Engineer: The binder covers a mostly helical surface of a bacterial nucleotidyltransferase domain-containing protein, where exposed aromatic and aliphatic side chains lie among charged ones.

The target is: MIAVLYGSYAKGSAHKRSDIDLALYLNVKNEKEEMEIIDNILMSSDMDISILRLHDKDESPFVMQEALKGTHLIEPDTDTLYSITRKILHDCEDIRFRREIKVEQGR

The starting design, an 83-residue minibinder, is: NSRARILRMAKDEGLRILRRYLARIREIEEAAEEESEEVRERIEELREDALEDMRSFFEIQAAIYGLPPSVLEELEAEVLREV

Folding the sequences together gives this model.
């Protein structure tokens, strides 16, 4: 399990209307169980919480990479952290490697 | 000890990151029969990206395990020497 506070609260620049930016990796076998836990977190707080799921295939791996540099609320399992961080960085690399060399037109 | 293991894992990942970028650079060089400005700029961009990726991985480890900047500098130097 990974839980990281990032964004304005992690940087100490939060104000009264700031969302709490929380990045999560939950060790659950299916999405239904994951969403139930997330819903409980959201329901348990009066504050606005924005959840970033660290295995969300629709979210930018660059956002995930920056989130991981935030304040870790728990000490993660070393192997889990290594695996997740490696996957996120590899996804960033895949995007960077697909960028084509620009073909010059009208020299 | 647990720090020694963390540093070995970080070094292994740093080497894997740089080697992956170097392999991509080699592919670009082999596909380009001659050096052009566009090819040179792309290769330079990838070299910069490689260092940023490696450092980002090290920064994440440092944030969690309390690694001082001097340890990260030595880790980077070690990786650059062995890649």
């Amino acid at each position: 399990m990974i839980a990281v506070l990032y964004g304005s609260y992690a940087k100490g620049s939060a104000h009264k209307r700031s969302d709490i930016d929380l990045a999560l990796y939950l060790n659950v076998k299916n999405e239904k169980e994951e969403m139930e836990i997330i819903d409980n977190i959201l329901m348990s707080s009066d504050m606005d919480i924005s959840i970033l799921r660290l295995h969300d295939k629709d979210e930018s791996p660059f956002v995930m990479q920056e989130a991981l540099k935030g304040t870790h609320l728990i000490e993660p399992d070393t192997d889990t952290l290594y695996s997740i961080t490696r996957k996120i960085l590899h996804d960033c690399e895949d995007i960077r490697f697909r960028r084509e060399i620009k073909v010059e037109q009208g020299r | 000890n647990s720090r020694a293991r963390i540093l070995r894992m970080a070094k292994d990942e740093g080497l894997r990151i740089l080697r992956r970028y170097l392999a991509r650079i080699r592919e670009i060089e082999e596909a380009a029969e001659e050096e052009s400005e566009e090819v040179r700029e792309r290769i330079e961009e990838l070299r910069e990206d490689a260092l940023e990726d490696m450092r980002s991985f090290f920064e994440i480890q440092a944030a969690i395990y309390g690694l001082p900047p001097s340890v990260l500098e030595e880790l980077e130097a070690e990786v650059l020497r062995e890649v």

Analyst: Its first two helices form the interface. All structures and binding outcomes here are computed predictions, with no laboratory measurement behind them. Each mutant is compared with the template, the best design so far. Mutations are always in the binder, and target residues are labelled as such.

Engineer: What does Arg20→Tyr do? This first-helix arginine pairs with target Glu93 and Asp94, hydrogen-bonds to His90 and lies against Phe97.

Analyst: It comes out far behind in the prediction, with no reliable bound arrangement. Tyrosine cannot form those salt bridges, and its rigid ring may fit poorly.

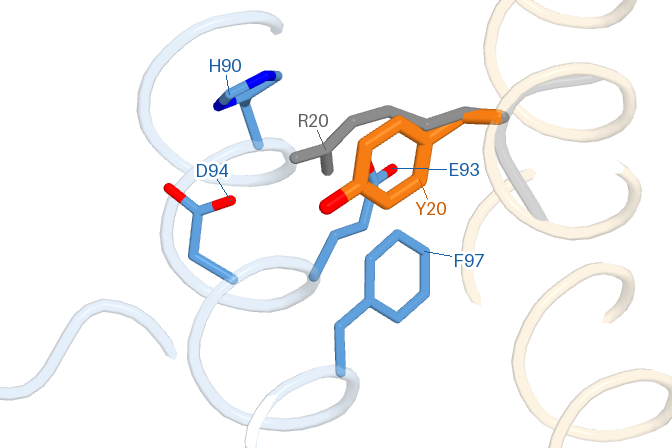
Arg20→Tyr laid onto the template's pose near target His90, Glu93, Asp94 and Phe97, with the old side chain gray, the new one orange and target residues blue. These views use one predicted model apiece and draw its polar contacts as dashes; some don't hold up in repeat predictions, and the text doesn't count them.

Engineer: And Ser2→Arg, in the N-terminal loop, where serine has no lasting target contact?

Analyst: The calculation rates it about level. Arginine reaches target Glu75, but an exposed salt bridge on a flexible end may be worth little. The template stays.

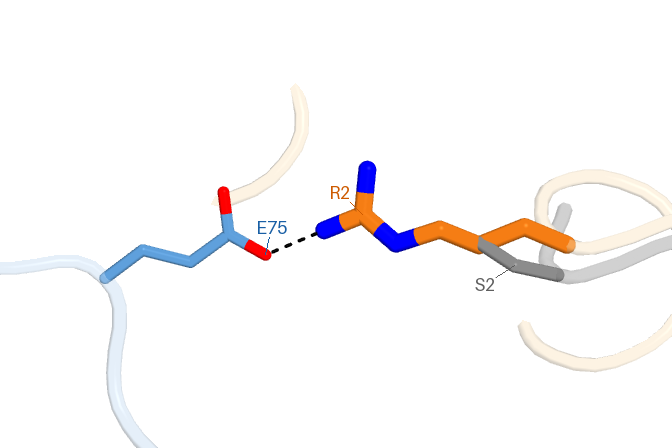
Ser2→Arg beside target Glu75.

Engineer: What about Glu13→Asn + Glu59→Arg? Glu13, on the first helix, hydrogen-bonds to target Tyr82 and pairs with Arg86. Glu59, on the second, pairs with target Lys69.

Analyst: The pair is disfavored by the calculation. Asn13 only grazes the target, and Arg59 finds no steady partner. Losing acids opposite basic residues is the likely cost, though their shares cannot be separated.

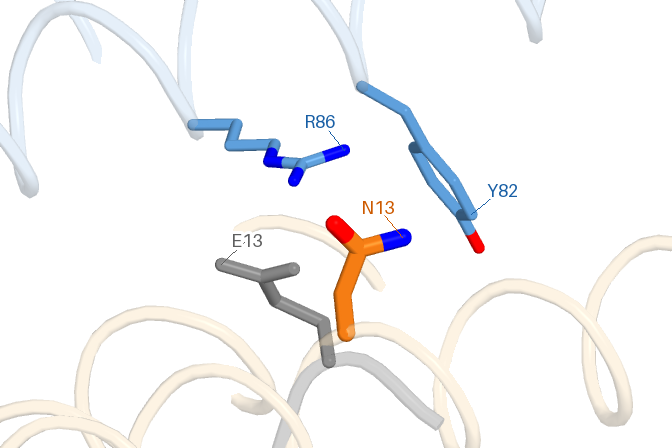
Glu13→Asn with target Tyr82 and Arg86.

Engineer: Suppose that same contact with target Tyr82 and Arg86 is changed by Glu13→Lys alone?

Analyst: The prediction puts it far behind and cannot place the binder with confidence. A positive charge facing target Arg86 probably turns attraction into repulsion.

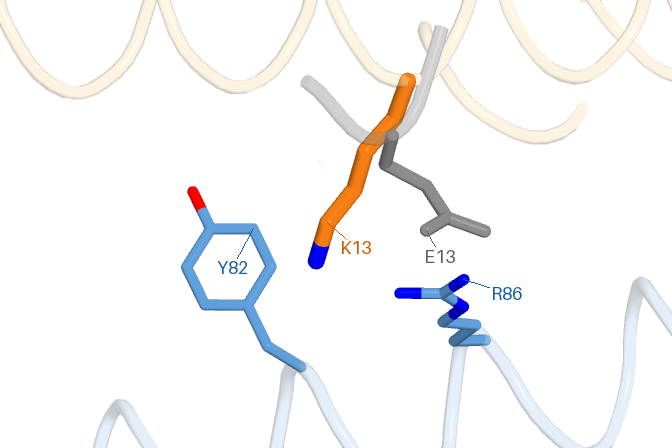
Glu13→Lys with target Tyr82 and Arg86.

Engineer: How does Glu37→Pro fare? That second-helix glutamate makes no steady target contact.

Analyst: It comes out ahead in the prediction and becomes the template. Proline stays clear of the target too, and Ser56 loses its hydrogen bond to target Lys69, so the contacts do not explain the gain. Proline may steady the start of the helix.

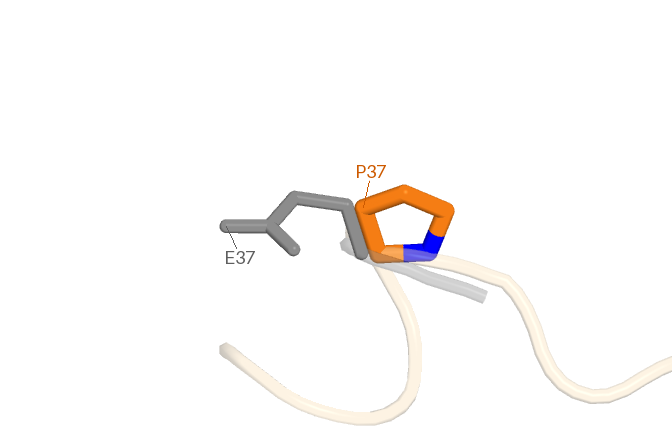
Glu37→Pro, with no target residue close enough to draw.

Engineer: Then Glu45→Lys + Leu46→Val, on the second helix? Glu45 pairs with target Arg99, and Leu46 rests on target Phe97.

Analyst: The calculation strongly disfavors it, yielding no trustworthy pose. Lysine could repel the arginine, while valine has less reach and suits helices less well. This mutant cannot distinguish those explanations.

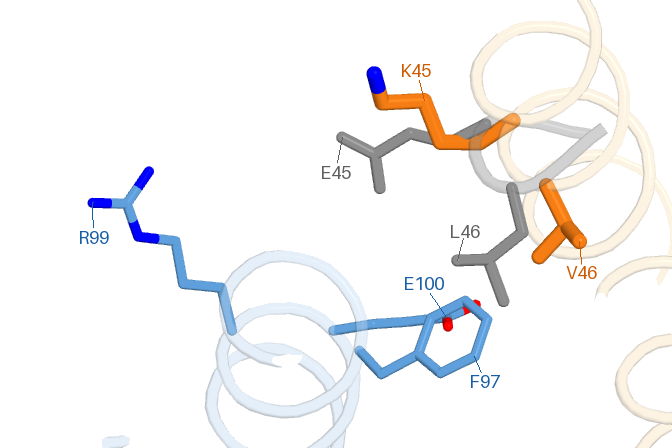
Leu46→Val + Glu45→Lys near target Phe97, Arg99 and Glu100.

Engineer: What if Arg20→Leu replaces the arginine that engages target His90, Glu93, Asp94 and Phe97?

Analyst: That falls behind in the prediction. Leucine still lies against target Glu93 and Phe97, but its predecessor's hydrogen bonds and salt bridges are gone. As with tyrosine, the missing charged tip seems to matter.

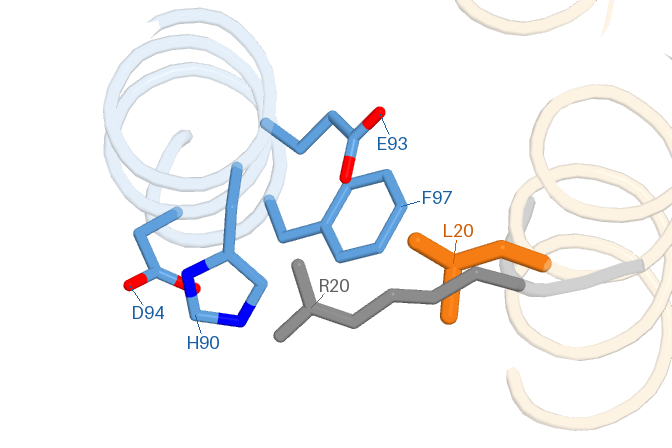
Arg20→Leu with target His90, Glu93, Asp94 and Phe97.

Engineer: How about Arg24→His + Gln61→Phe? Arg24, on the first helix, leans on target Phe97 and hydrogen-bonds to its backbone. Gln61, on the second, just brushes target Leu81.

Analyst: The calculation favors this mutant, and both mutations enter the template. His24 retains the packing without the hydrogen bond, while Phe61 settles against target Leu81 and Tyr82. Binder Asn1 also gains contact with target Thr78. Covering a hydrophobic patch with a ring plausibly helps, but neither mutation is tested alone.

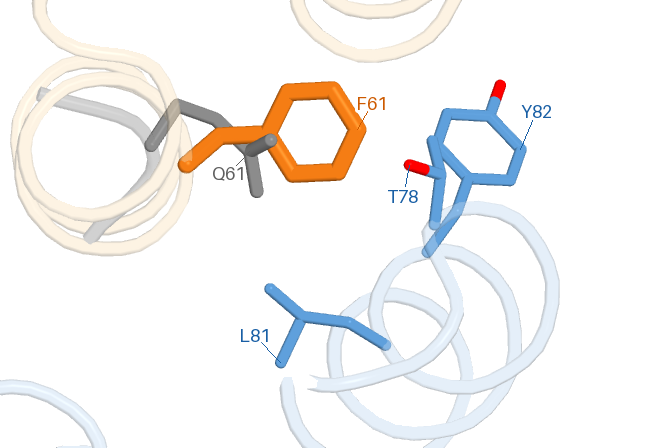
Gln61→Phe with target Thr78, Leu81 and Tyr82.

Engineer: Consider Glu41→Ala + Phe57→Met + Ile64→Val + Pro69→Glu. On the second helix, Phe57 touches target Tyr82, Thr85 and Leu89, and Ile64 touches target His72, Pro76 and Leu81. Glu41 and the third helix's Pro69 have no steady partners.

Analyst: This set comes out ahead in the prediction, so all four carry forward. Met57 and Val64 keep the same neighbors, and Ala41 and Glu69 remain off the interface. Elsewhere, Ala63 meets target Lys69 and Glu59 pairs with it. Flexible methionine and smaller valine may let the helix seat better, though no single mutation can take the credit.

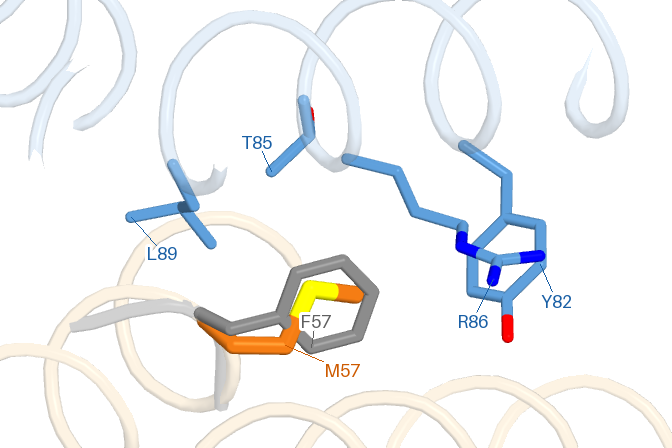
Phe57→Met with target Tyr82, Thr85, Arg86 and Leu89.

Engineer: What happens with Glu13→Lys + Asp49→Thr + Ser56→Asp + Glu59→Asp? The three original acids pair with target Arg86, Arg96 and Lys69 respectively, and Ser56 hydrogen-bonds to target Gln65 and Lys69.

Analyst: It is heavily disfavored by the calculation, and the binder shifts. Lys13 now pairs with target Glu93 and Asp56 with target Arg96, while Thr49 and Asp59 are nearly or wholly disengaged. The new salt bridges apparently cannot make up for the original charge pattern.

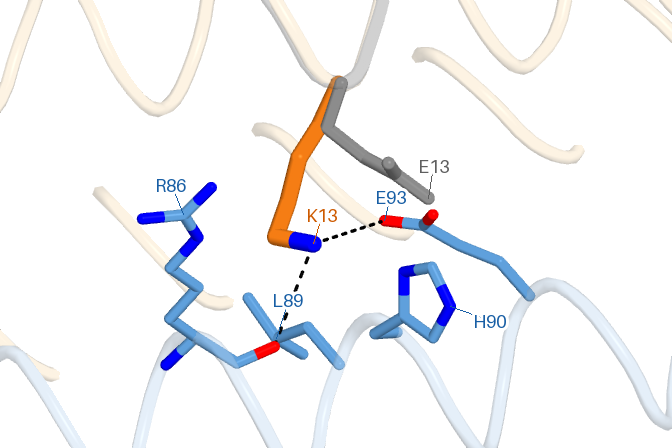
Glu13→Lys near target Arg86, Leu89, His90 and Glu93, with the old binder laid onto the new pose.

Engineer: And Met9→Ala + Glu13→Ala + Arg20→Ala + His24→Asn? In order along the first helix, these residues meet target Thr78 and Tyr82, then Tyr82 and Arg86, then the Glu93 region, and Phe97.

Analyst: The prediction leaves it far behind, again in a shifted pose. Ala9 and Ala13 keep some packing, Ala20 merely skims target Arg86, and Asn24 has no steady contact. Short side chains probably give up too much coverage and charge pairing together.

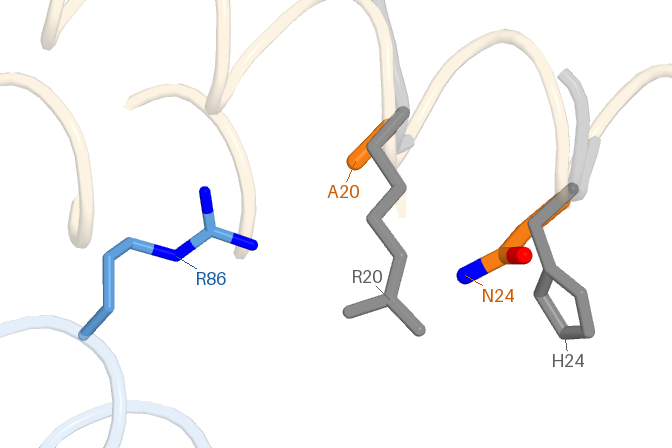
Arg20→Ala + His24→Asn near target Arg86, with the old binder laid onto the new pose.

Engineer: What does Glu45→Lys do by itself, at the salt bridge to target Arg99?

Analyst: It is about even with the template and is not kept. Lysine makes no lasting contact, so that bridge looks dispensable. This casts suspicion on Leu46→Val in the earlier pair, although the template has since changed and the two may have acted jointly.

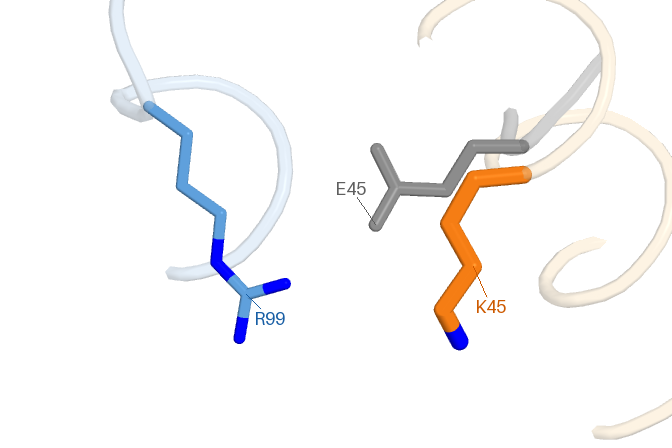
Glu45→Lys beside target Arg99.

Engineer: What about Arg16→Phe + Arg20→Glu? Arg16, on the first helix, sits near target Arg86 and pairs with Glu93. Arg20 pairs with target Glu93 and Asp94.

Analyst: This one comes out behind in the prediction. Phe16 finds no stable partner, and Glu20 presses a negative charge against target Glu93. The acidic patch probably misses the positive charges.

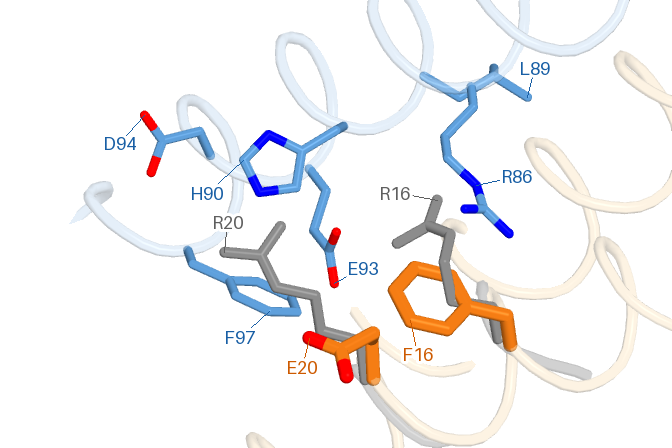
Arg20→Glu + Arg16→Phe near target Arg86, His90, Glu93, Asp94 and Phe97.

Engineer: Take Arg5→Lys + Ile28→Asp + Leu46→Ser + Tyr65→Met. Arg5 pairs with target Asp79, Ile28 grazes target Ile101, and Leu46 rests on target Phe97. Tyr65, on the second helix, hydrogen-bonds to target Thr78 and touches Leu81.

Analyst: The calculation disfavors it by a wide margin. Lys5 keeps the salt bridge, but Asp28 sits near the like-charged target Glu100, Ser46 leaves target Phe97, and Met65 hardly reaches target Thr78. Lost packing at both ends of the interface, along with repulsion, could account for it.

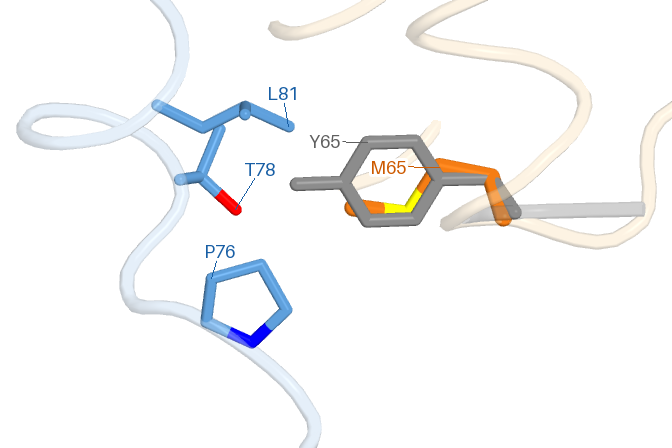
Tyr65→Met with target Pro76, Thr78 and Leu81.

Engineer: And Ser56→Asn + Val64→Ile? Serine hydrogen-bonds to target Gln65 and Lys69, and valine sits against target His72, Pro76 and Leu81.

Analyst: The mutant lands behind in the prediction, although both positions keep those partners. Elsewhere, Met57 and the Met9 backbone lose contact with target Tyr82. The extra bulk may nudge the binder, but the contacts give no clear answer.

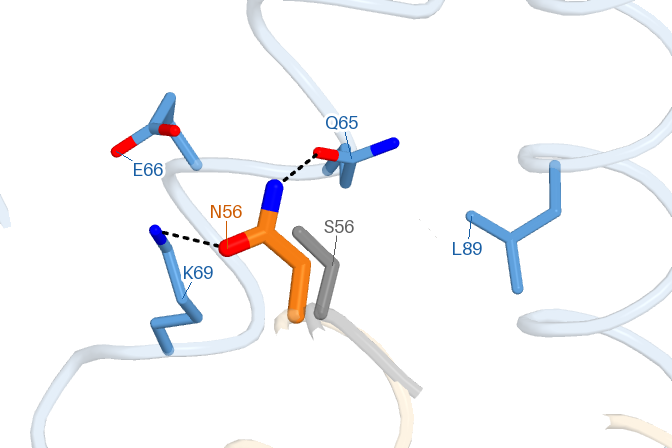
Ser56→Asn with target Gln65, Glu66, Lys69 and Leu89.

Engineer: How does Asp12→Gly do, where the first helix only brushes target Tyr82?

Analyst: The prediction is essentially unchanged, and the template stands. Glycine is just as marginal a contact, suggesting this side chain contributes little.

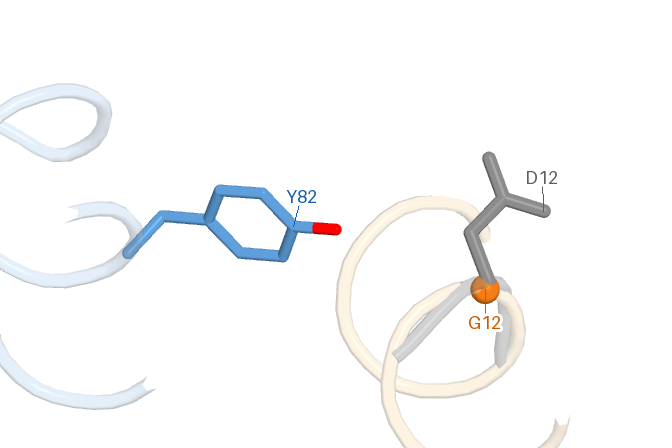
Asp12→Gly beside target Tyr82.

Engineer: What of Arg5→Leu + Met9→Gln + Glu52→Asp + Tyr65→Gln? Arg5 and Glu52 pair with target Asp79 and Arg96 respectively. Met9 covers target Thr78 and Tyr82, and Tyr65 covers target Thr78 and Leu81.

Analyst: It is disfavored by the calculation. Gln9 still touches target Tyr82, but the other three new residues have no steady contact. Broken salt bridges and thinner packing around target Thr78 may both contribute.

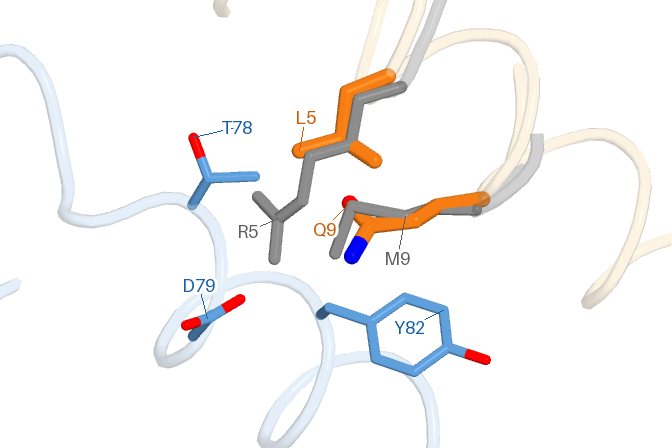
Met9→Gln + Arg5→Leu with target Thr78, Asp79 and Tyr82.

Engineer: And Asn1→His + Arg16→Ile + Tyr21→Glu + His24→Phe? Asn1 hydrogen-bonds to target Thr78, and Arg16 pairs with target Glu93. Tyr21 lies on target Glu93, Arg96 and Phe97, and His24 on that same Phe97.

Analyst: It comes out far behind in the prediction. Phe24 packs against the target, but His1 scarcely touches it, Ile16 disengages, and Glu21 crowds target Glu93. Arg20 also loses its links to target His90 and Asp94. Making the binder more negative opposite the acidic patch is a likely contributor.

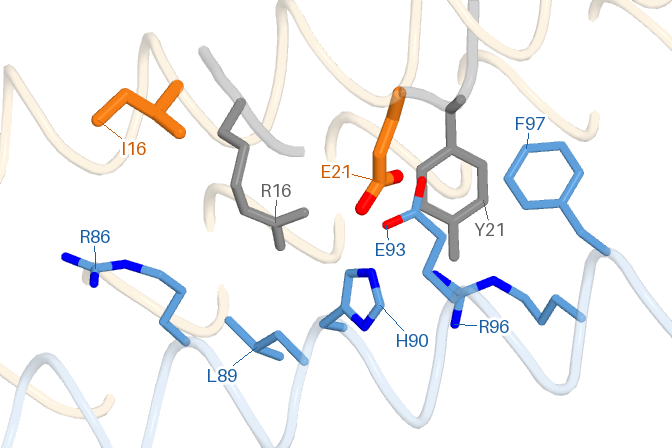
Tyr21→Glu + Arg16→Ile near target Arg86, His90, Glu93, Arg96 and Phe97.

Engineer: Which design is best overall?

Analyst: The template carrying Arg24→His + Glu37→Pro + Glu41→Ala + Phe57→Met + Gln61→Phe + Ile64→Val + Pro69→Glu. It comes out far ahead of the start in the prediction, with a confidently modelled interface.

Its sequence is: NSRARILRMAKDEGLRILRRYLAHIREIEEAAEEESPEVRARIEELREDALEDMRSMFEIFAAVYGLPESVLEELEAEVLREV

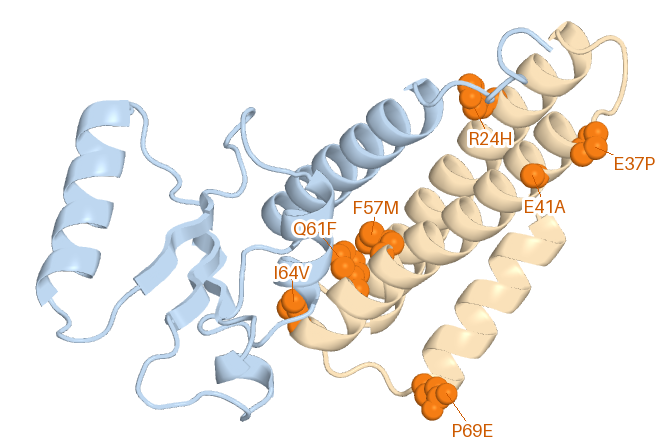
The final complex, with the target pale blue, the binder pale orange and side chains that differ from the start as orange spheres.

Engineer: So what does this target want from a binder?

Analyst: The predictions most clearly favor Arg20 facing target Glu93 and Asp94, and Glu13 facing target Arg86. Around them, they favor hydrophobic and aromatic coverage: Met9, Met57, Phe61, Val64 and Tyr65 over the patch around target Thr78, Leu81 and Tyr82, and Tyr21 and Leu46 against target Phe97. The best design also keeps acids opposite target Arg96 and Lys69, and a small Ser56 by target Gln65. Those assignments are less certain because they rest on combined mutations.

Binder positions 2, 12 and 45 tolerate the changes tried, and proline is favored at 37. The predictions argue against a positive charge at 13, an uncharged or acidic residue at 20, added acid near target Glu93, and trimming the side chains that cover the hydrophobic patches.